User: The target is Csm2, a type III-A CRISPR-associated protein from Brachyspira, or possibly one domain of it: MLDINKAKDFVENNLCRKNMKNELISQISTSQIRKFLSAVNKINNKINYRNNSDVLSDDIVAEIAYMRIQFAYILGKNKGNRELEKLHEKLDNAITDINNSKAKFINFARYVEAIVAYHKFYGGRD

The starting binder is a nanobody: EVQLVESGGGLVQPGRSLTLSCAASGFTVSSYVMGWYRQAPGKQRELVAIIRDFIIHYADSVKGRFTISRDNAKNSIYLQMNSLRPEDTALYYCARRKEDKSGYYYDVWGQGTQVTVSS

Computed backbone of the complex, before any changes:
Amino acid sequence: MLDINKAKDFVENNLCRKNMKNELISQISTSQIRKFLSAVNKINNKINYRNNSDVLSDDIVAEIAYMRIQFAYILGKNKGNRELEKLHEKLDNAITDINNSKAKFINFARYVEAIVAYHKFYGGRD
Amino acid sequence: EVQLVESGGGLVQPGRSLTLSCAASGFTVSSYVMGWYRQAPGKQRELVAIIRDFIIHYADSVKGRFTISRDNAKNSIYLQMNSLRPEDTALYYCARRKEDKSGYYYDVWGQGTQVTVSS
Repeated sequence: MLDINKAKDFVENNLCRKNMKNELISQISTSQIRKFLSAVNKINNKINYRNNSDVLSDDIVAEIAYMRIQFAYILGKNKGNRELEKLHEKLDNAITDINNSKAKFINFARYVEAIVAYHKFYGGRD
Repeated sequence: EVQLVESGGGLVQPGRSLTLSCAASGFTVSSYVMGWYRQAPGKQRELVAIIRDFIIHYADSVKGRFTISRDNAKNSIYLQMNSLRPEDTALYYCARRKEDKSGYYYDVWGQGTQVTVSS
């Protein structure tokens, strides 16, 4: 149920904290957010977009399943970050909806790209 | 030499409008996140609005009343302030945001333009 039109709201309301100057400050570091996007891009680069089939190959489905492990690893190395937990939960739930659908994977990838763009606008802390 | 110069402030009655301007020199405004901040007497400087490209953010207290915009030809940003309230009274600053490995900070500030909203 990822809606790209709501990605800005998700970043603002779940990944940022407001400081005393009314600034929204992202709690996800630039290095952390890049790891999520990199994992998505690796899979996206293997997808055959010239084929009109909406069905992803078994090897791509296996790559998506492995991506869930990569996402869990990113969270595990950063215990106690509530905002990273919210991002992980949001994305992990969305991955389970993809199954073998090319269209759903494309929507997921675009949503992650949108999250990264809004994160860049609000800035991360390291 | 990098500079930001604000203008357009003044004394206005509640419910009226003002447009603030911020002219930049020595750099291109479209290459940075640009912002408006304000500081009322005895209070901490606070964010009003920021802009880069198509992305804009407003503080909750001004959302729906204020509009930030950019004019690349004039190398300027603007703040259209509608439905002004006494609590909008403050010194308004334009600022340029810079990034490094640690995050973001504002490295260039104007001297500010005073907005006073009073009966």

Where does it sit on the target?

Expert: The structures and binding outcomes here are all computer predictions, not measurements. Numbering runs sequentially along each chain, without an antibody scheme.

The site mainly spans target residues Lys18 to Ile25 and Ala117 to Asp126. The binder's framework meets the first stretch: Tyr37 hydrogen-bonds to target Glu23, Glu46 to target Asn22, and the Leu47 backbone to that of target Lys21, while Asp60 forms a salt bridge with target Lys18. In the second stretch, target Phe121 lies against Ile50, Arg52, Ile55 and His57 of the binder's CDR2 loop. From CDR3, Arg97 and Tyr104 hydrogen-bond to the nearby target backbone.

User: What does p.Arg97Ile + p.Ser102Asn do to the binder?

Expert: This variant is predicted to diminish binding relative to the start. Arg97 hydrogen-bonds to the backbone of target Lys120 and Phe121, whereas Ser102 only grazes target Arg125. An isoleucine side chain cannot make those bonds, which may explain the loss, but the variant cannot be placed reliably and the two changes are not separated.

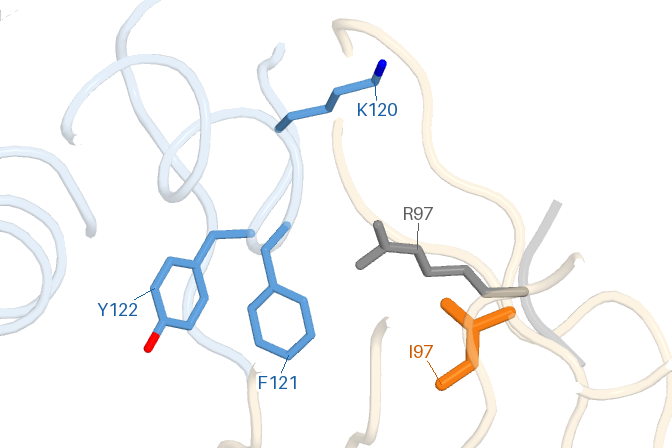
The p.Arg97Ile change is overlaid on the earlier pose, with the old side chain gray, the new one orange, and target Lys120, Phe121 and Tyr122 blue. In every panel, a dashed line is a polar contact in that particular model; the discussion ignores those that don't recur across predictions.

User: How about p.His57Tyr?

Expert: The calculation disfavors it, so the start remains the best design so far. His57 nestles against target Leu24, Phe121 and Tyr122. Tyrosine may be too long for that space, though there is no dependable model of its contacts.

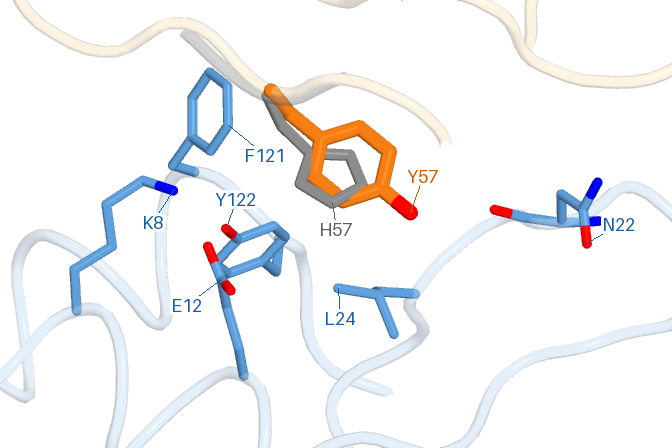
The p.His57Tyr change is superimposed on the earlier pose near target Leu24, Phe121 and Tyr122.

User: And p.Tyr105Asp, in CDR3?

Expert: It is predicted to boost binding and is carried forward. Neither tyrosine nor aspartate keeps a lasting contact with the target here. However, the binder's neighboring Tyr104 gains packing against target Glu23 and Leu24, plus a hydrogen bond to the Leu24 backbone. The benefit may be indirect, with a smaller, charged residue letting the loop settle differently.

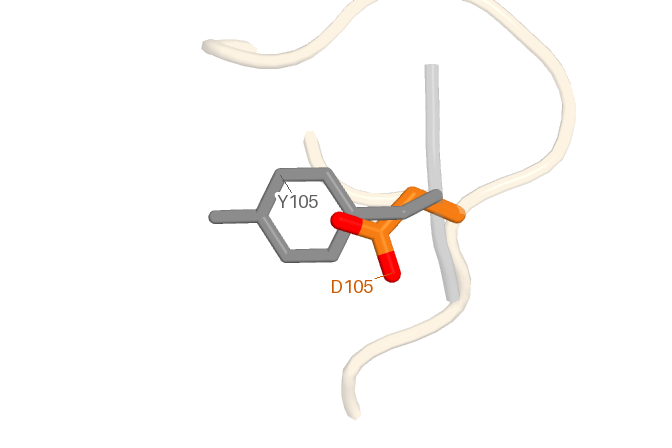
The p.Tyr105Asp change is shown with no target residue near enough to draw.

User: What happens with p.Tyr104Trp?

Expert: Against the new best design so far, it is computed to be unfavorable. Both rings lie against target Glu23, Leu24 and Ile25 and hydrogen-bond to the Leu24 backbone, but tryptophan trades packing on target Tyr122 for a bond to its backbone. Elsewhere, binder Leu47 loses its packing with target Asn22, and binder Arg52 approaches target Lys120, another positive charge. The larger ring may nudge the interface out of its preferred fit.

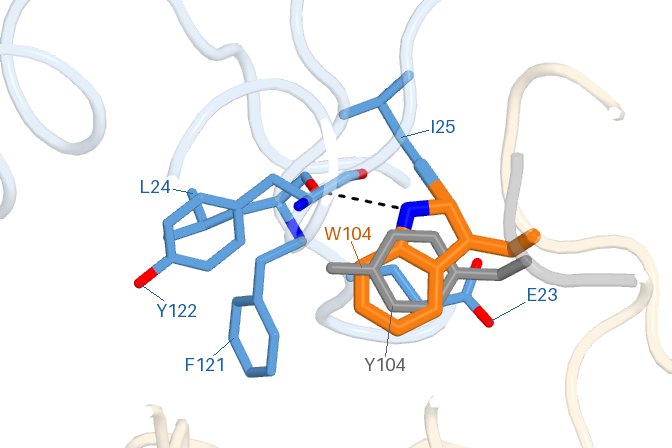
The p.Tyr104Trp change appears with target Glu23, Leu24, Ile25 and Tyr122.

User: What about p.Ile55Pro?

Expert: It is predicted to destabilize the complex greatly. Ile55 gives CDR2 a hydrophobic contact with target Tyr118 and Phe121. Proline restricts the backbone and removes its amide hydrogen, so it could distort the loop, but the variant's position on the target is uncertain.

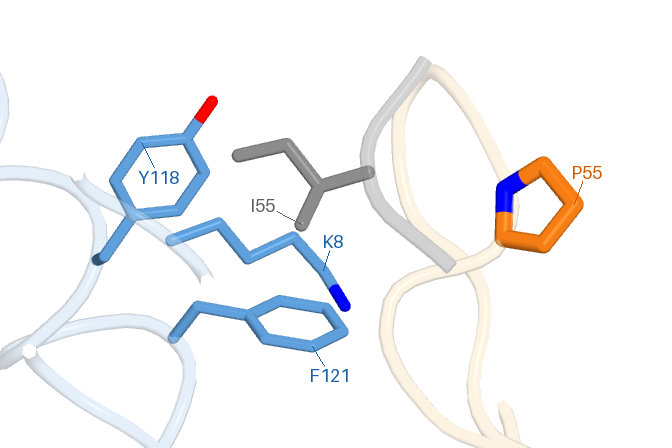
The p.Ile55Pro change is laid over the earlier pose beside target Lys8, Tyr118 and Phe121.

User: How does p.Arg97Tyr fare?

Expert: The calculation strongly disfavors it and yields no trustworthy arrangement of the complex. Arginine's long, flexible side chain ends in hydrogen-bond donors suited to the backbone carbonyls of target Lys120 and Phe121. A rigid tyrosine ring probably cannot reproduce that geometry.

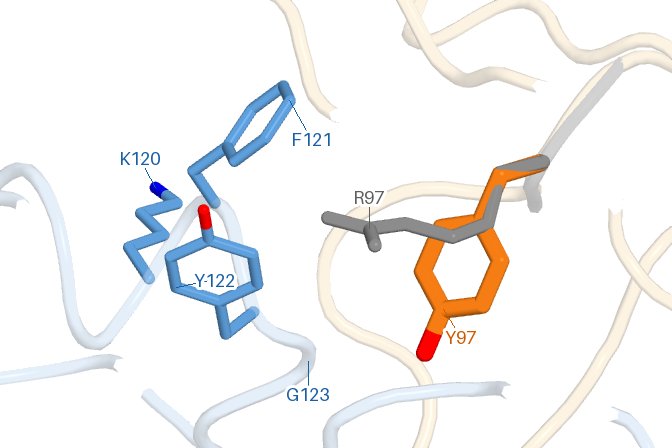
The p.Arg97Tyr change is overlaid on the earlier pose near target Lys120, Phe121 and Tyr122.

User: And p.Ile55Tyr?

Expert: This is predicted to be highly deleterious, so Ile55 stays for now. Target Tyr118 and Phe121 might seem natural partners for another aromatic ring, but tyrosine's width or polar hydroxyl may fit poorly where isoleucine sits. Without a reliable placement, that remains an inference.

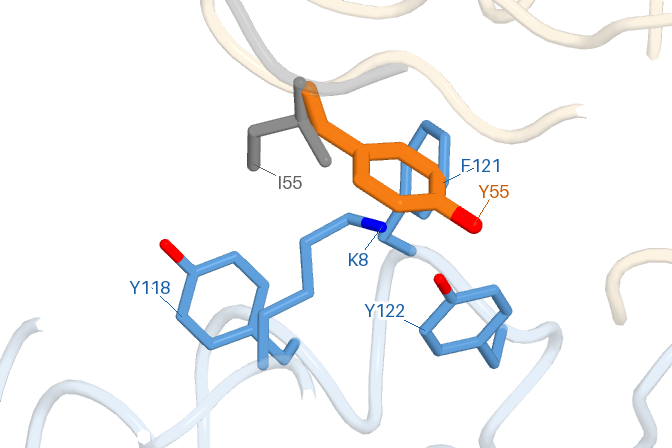
The p.Ile55Tyr change is superimposed on the earlier pose beside target Tyr118, Phe121 and Tyr122.

User: What does p.Ile55Met do?

Expert: It is computed to be favorable and joins Asp105 in the best design so far. Methionine keeps the contacts with target Tyr118 and Phe121 and also reaches Ala117, although the backbone of binder Ile56 loses a hydrogen bond to target Lys8. An unbranched, flexible hydrophobic chain seems to follow this helical surface better than isoleucine, proline or tyrosine.

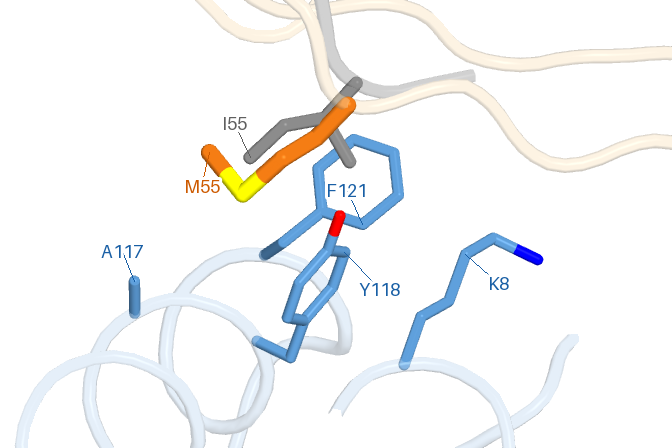
The p.Ile55Met change is shown with target Lys8, Ala117, Tyr118 and Phe121.

User: How about p.Tyr104Met?

Expert: It is predicted to be neutral and is not kept. Methionine retains packing with target Glu23, Ile25 and Gly123 but gives up tyrosine's contacts with Leu24 and Tyr122, including the hydrogen bond to the Leu24 backbone. The contacts do not explain why those losses cost so little.

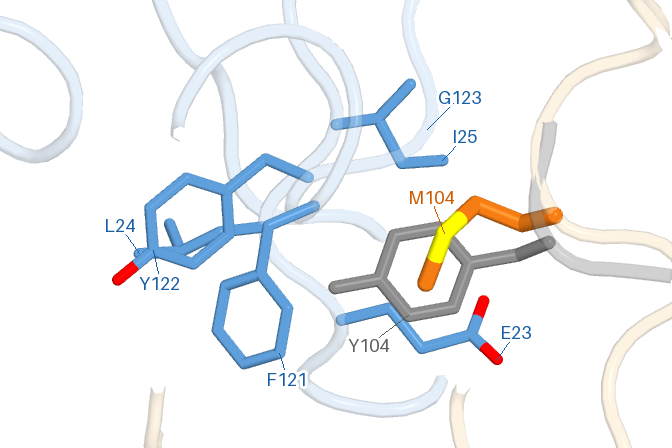
The p.Tyr104Met change appears among target Glu23, Leu24, Ile25, Tyr122 and Gly123.

User: What comes of p.His57Tyr + p.Lys101Gly?

Expert: Together they are predicted to diminish binding sharply. In the best design so far, His57 also hydrogen-bonds to target Tyr122. Tyrosine still lies against target Leu24, Phe121 and Tyr122, but that bond disappears and the binder shifts. Lys101 skims target Gly124, Arg125 and Asp126, while glycine makes no persistent contact here. The earlier result for p.His57Tyr makes it the likelier cause, though this pair alone cannot assign blame.

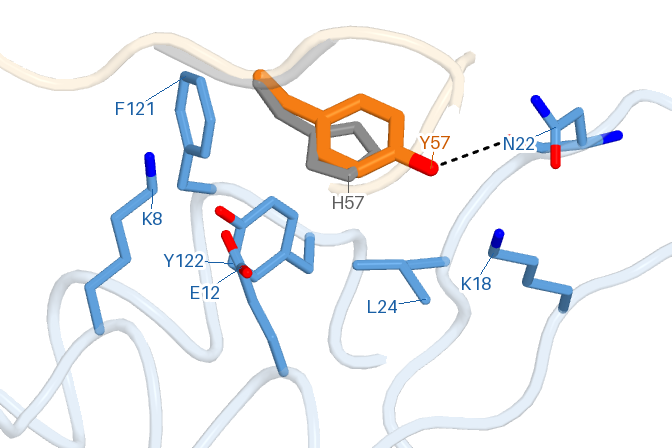
The p.His57Tyr change is shown near target Asn22, Leu24, Phe121 and Tyr122.

User: And p.Ser102Asp?

Expert: Predicted binding is essentially unchanged, so Ser102 stays. Where serine only brushes target Arg125, aspartate rests against Gly124 and Arg125 and hydrogen-bonds to target Thr30 and the Asp126 backbone. It also brings its negative charge close to that of Asp126. Repulsion and the cost of shedding water may cancel the added contacts.

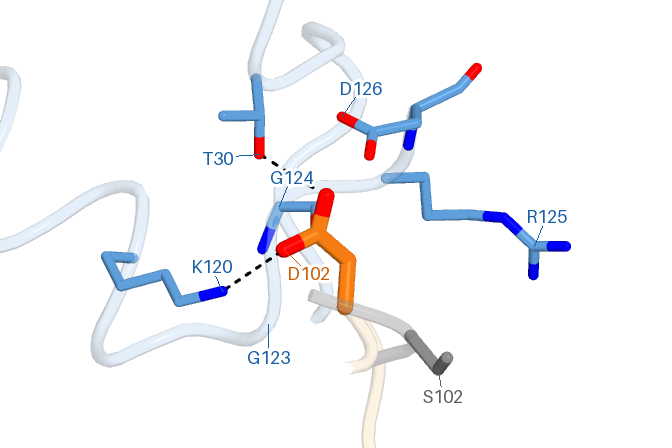
The p.Ser102Asp change appears with target Thr30, Gly124, Arg125 and Asp126.

User: What about p.Lys101Gly + p.Tyr106Ile?

Expert: This pair is predicted to stabilize the complex, and both changes are carried forward. In place of lysine's glancing contacts, Gly101 forms backbone-to-backbone hydrogen bonds with target Gly124 and Asp126. Ile106 loses tyrosine's faint contact with target Glu23, while binder Glu46 gains packing against target Lys21. Glycine's flexibility may let CDR3 lie along the target's tail, but neither change is tested alone, so the credit belongs to the pair.

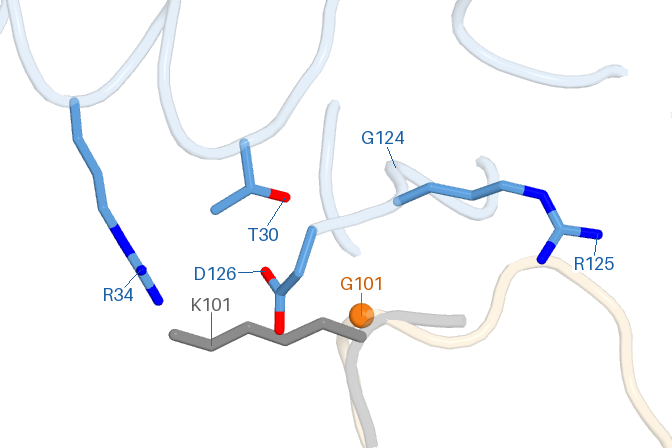
The p.Lys101Gly change is shown beside target Gly124, Arg125 and Asp126.

User: How does p.His57Leu compare?

Expert: It is computed to be very unfavorable. Leucine still touches target Phe121 and Tyr122, but loses Leu24 and the hydrogen bond to Tyr122. The framework is affected too: binder Tyr37 loses its hold on target Glu23, and binder Glu46 its packing with target Lys21. Hydrophobicity alone appears insufficient where the two stretches of the site meet.

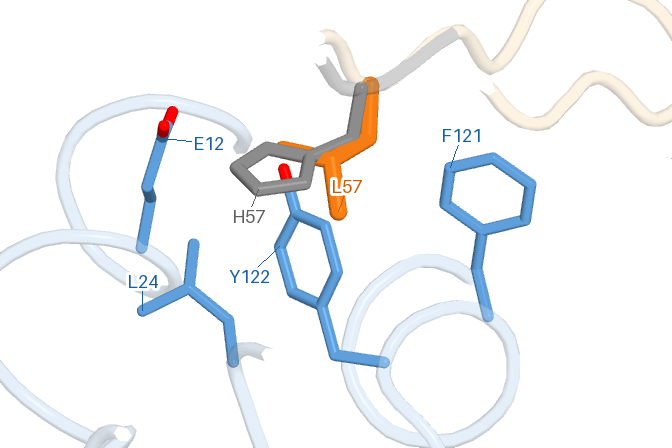
The p.His57Leu change appears with target Glu12, Leu24, Phe121 and Tyr122.

User: And p.His57Asn?

Expert: The calculation disfavors it. Asparagine keeps both the hydrogen bond and the packing with target Tyr122, but no longer reaches Leu24 or Phe121. Binder Ile56 regains its backbone bond to target Lys8, and CDR3 rearranges: Gly101 and Ser102 lose their backbone bonds to the target's tail, while Ser102 settles against target Arg125 and Gly103 bonds to the backbone of target Gly123. Histidine probably suits this position because it combines a compact ring with hydrogen bonding.

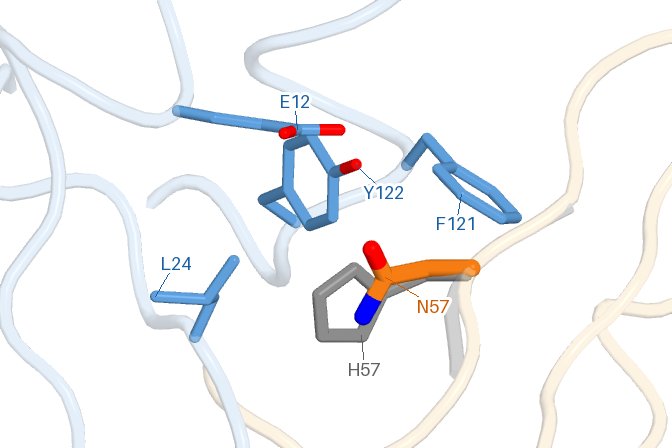
The p.His57Asn change is shown with target Glu12, Leu24, Phe121 and Tyr122.

User: What does p.Gly103Leu do?

Expert: It is predicted to be strongly deleterious. Gly103 lightly touches target Gly123, Gly124 and Arg125, and leucine only grazes Gly124. Binder His57 loses its hydrogen bond to target Tyr122, and binder Gly101 loses those to target Gly124 and Asp126. Glycine may permit a turn or close approach that supports these other contacts.

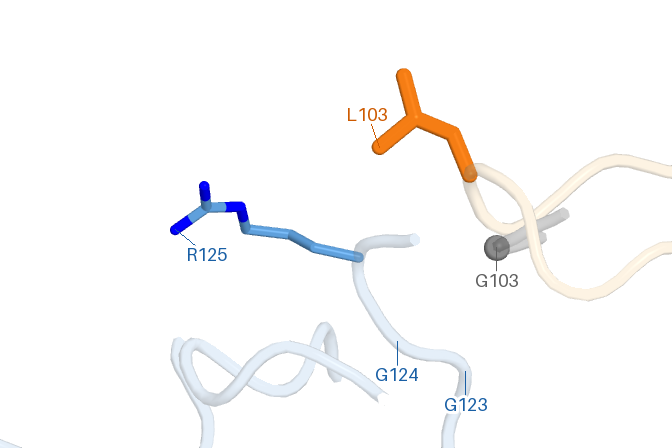
The p.Gly103Leu change appears beside target Gly123, Gly124 and Arg125.

User: How about p.Arg97Asp?

Expert: It is predicted to destabilize the complex severely, and its contacts cannot be modelled with confidence. Aspartate is short and negative, so it would probably repel the carbonyl oxygens of target Lys120 and Phe121, to which arginine donates hydrogen bonds.

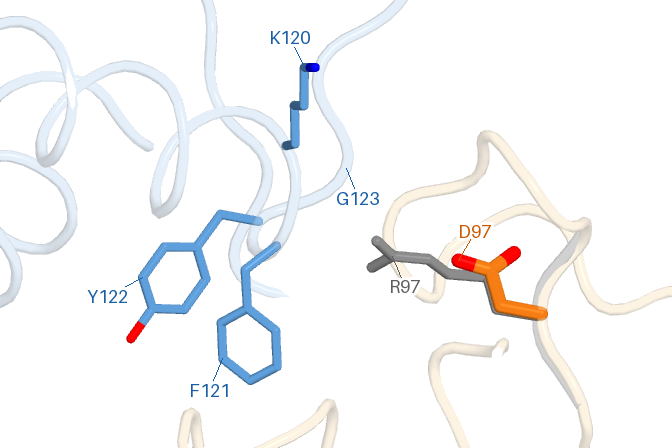
The p.Arg97Asp change is laid over the earlier pose near target Lys120, Phe121 and Tyr122.

User: Which design is best overall?

Expert: The one carrying p.Ile55Met + p.Lys101Gly + p.Tyr105Asp + p.Tyr106Ile is predicted to bind far better than the start, with a confidently modelled interface.

Its sequence is: EVQLVESGGGLVQPGRSLTLSCAASGFTVSSYVMGWYRQAPGKQRELVAIIRDFMIHYADSVKGRFTISRDNAKNSIYLQMNSLRPEDTALYYCARRKEDGSGYDIDVWGQGTQVTVSS

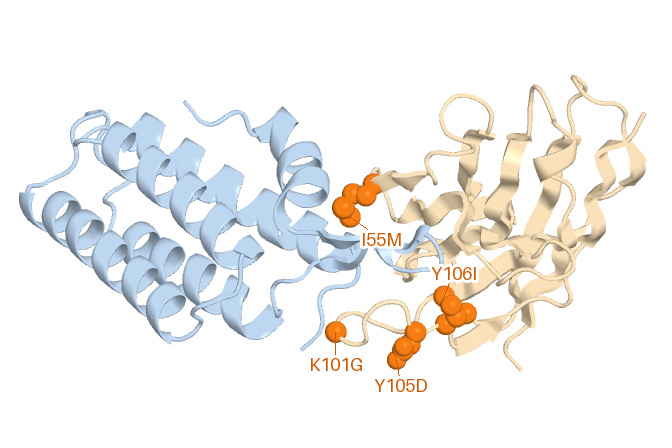
The whole final complex is shown with the target pale blue, the binder pale orange, and side chains that differ from the start as orange spheres.

User: What does this target want from a binder?

Expert: The predictions favor close packing around target Phe121, supplied by binder Val33, Ile50, Arg52, Met55 and His57. Position 55 does best with a flexible hydrophobic chain, and position 57 with histidine, which spans target Leu24 and Phe121 while hydrogen-bonding to Tyr122. Position 97 favors arginine's long reach to the target backbone. Framework residues Tyr37, Glu46, Leu47 and Asp60 hold the stretch from target Lys18 to Glu23, though no variant tests them.

In CDR3, the predictions favor glycine at 103, aspartate at 105, and Gly101 together with Ile106, which suggests that loop shape matters alongside direct contact. Position 104 accepts tyrosine or methionine against target Glu23 and Ile25.

They argue against proline or tyrosine at 55; tyrosine, leucine or asparagine at 57; replacing Arg97; and added bulk such as leucine at 103 or tryptophan at 104. Extra contacts beside a like charge, as with binder Asp102 near target Asp126, bring no predicted gain.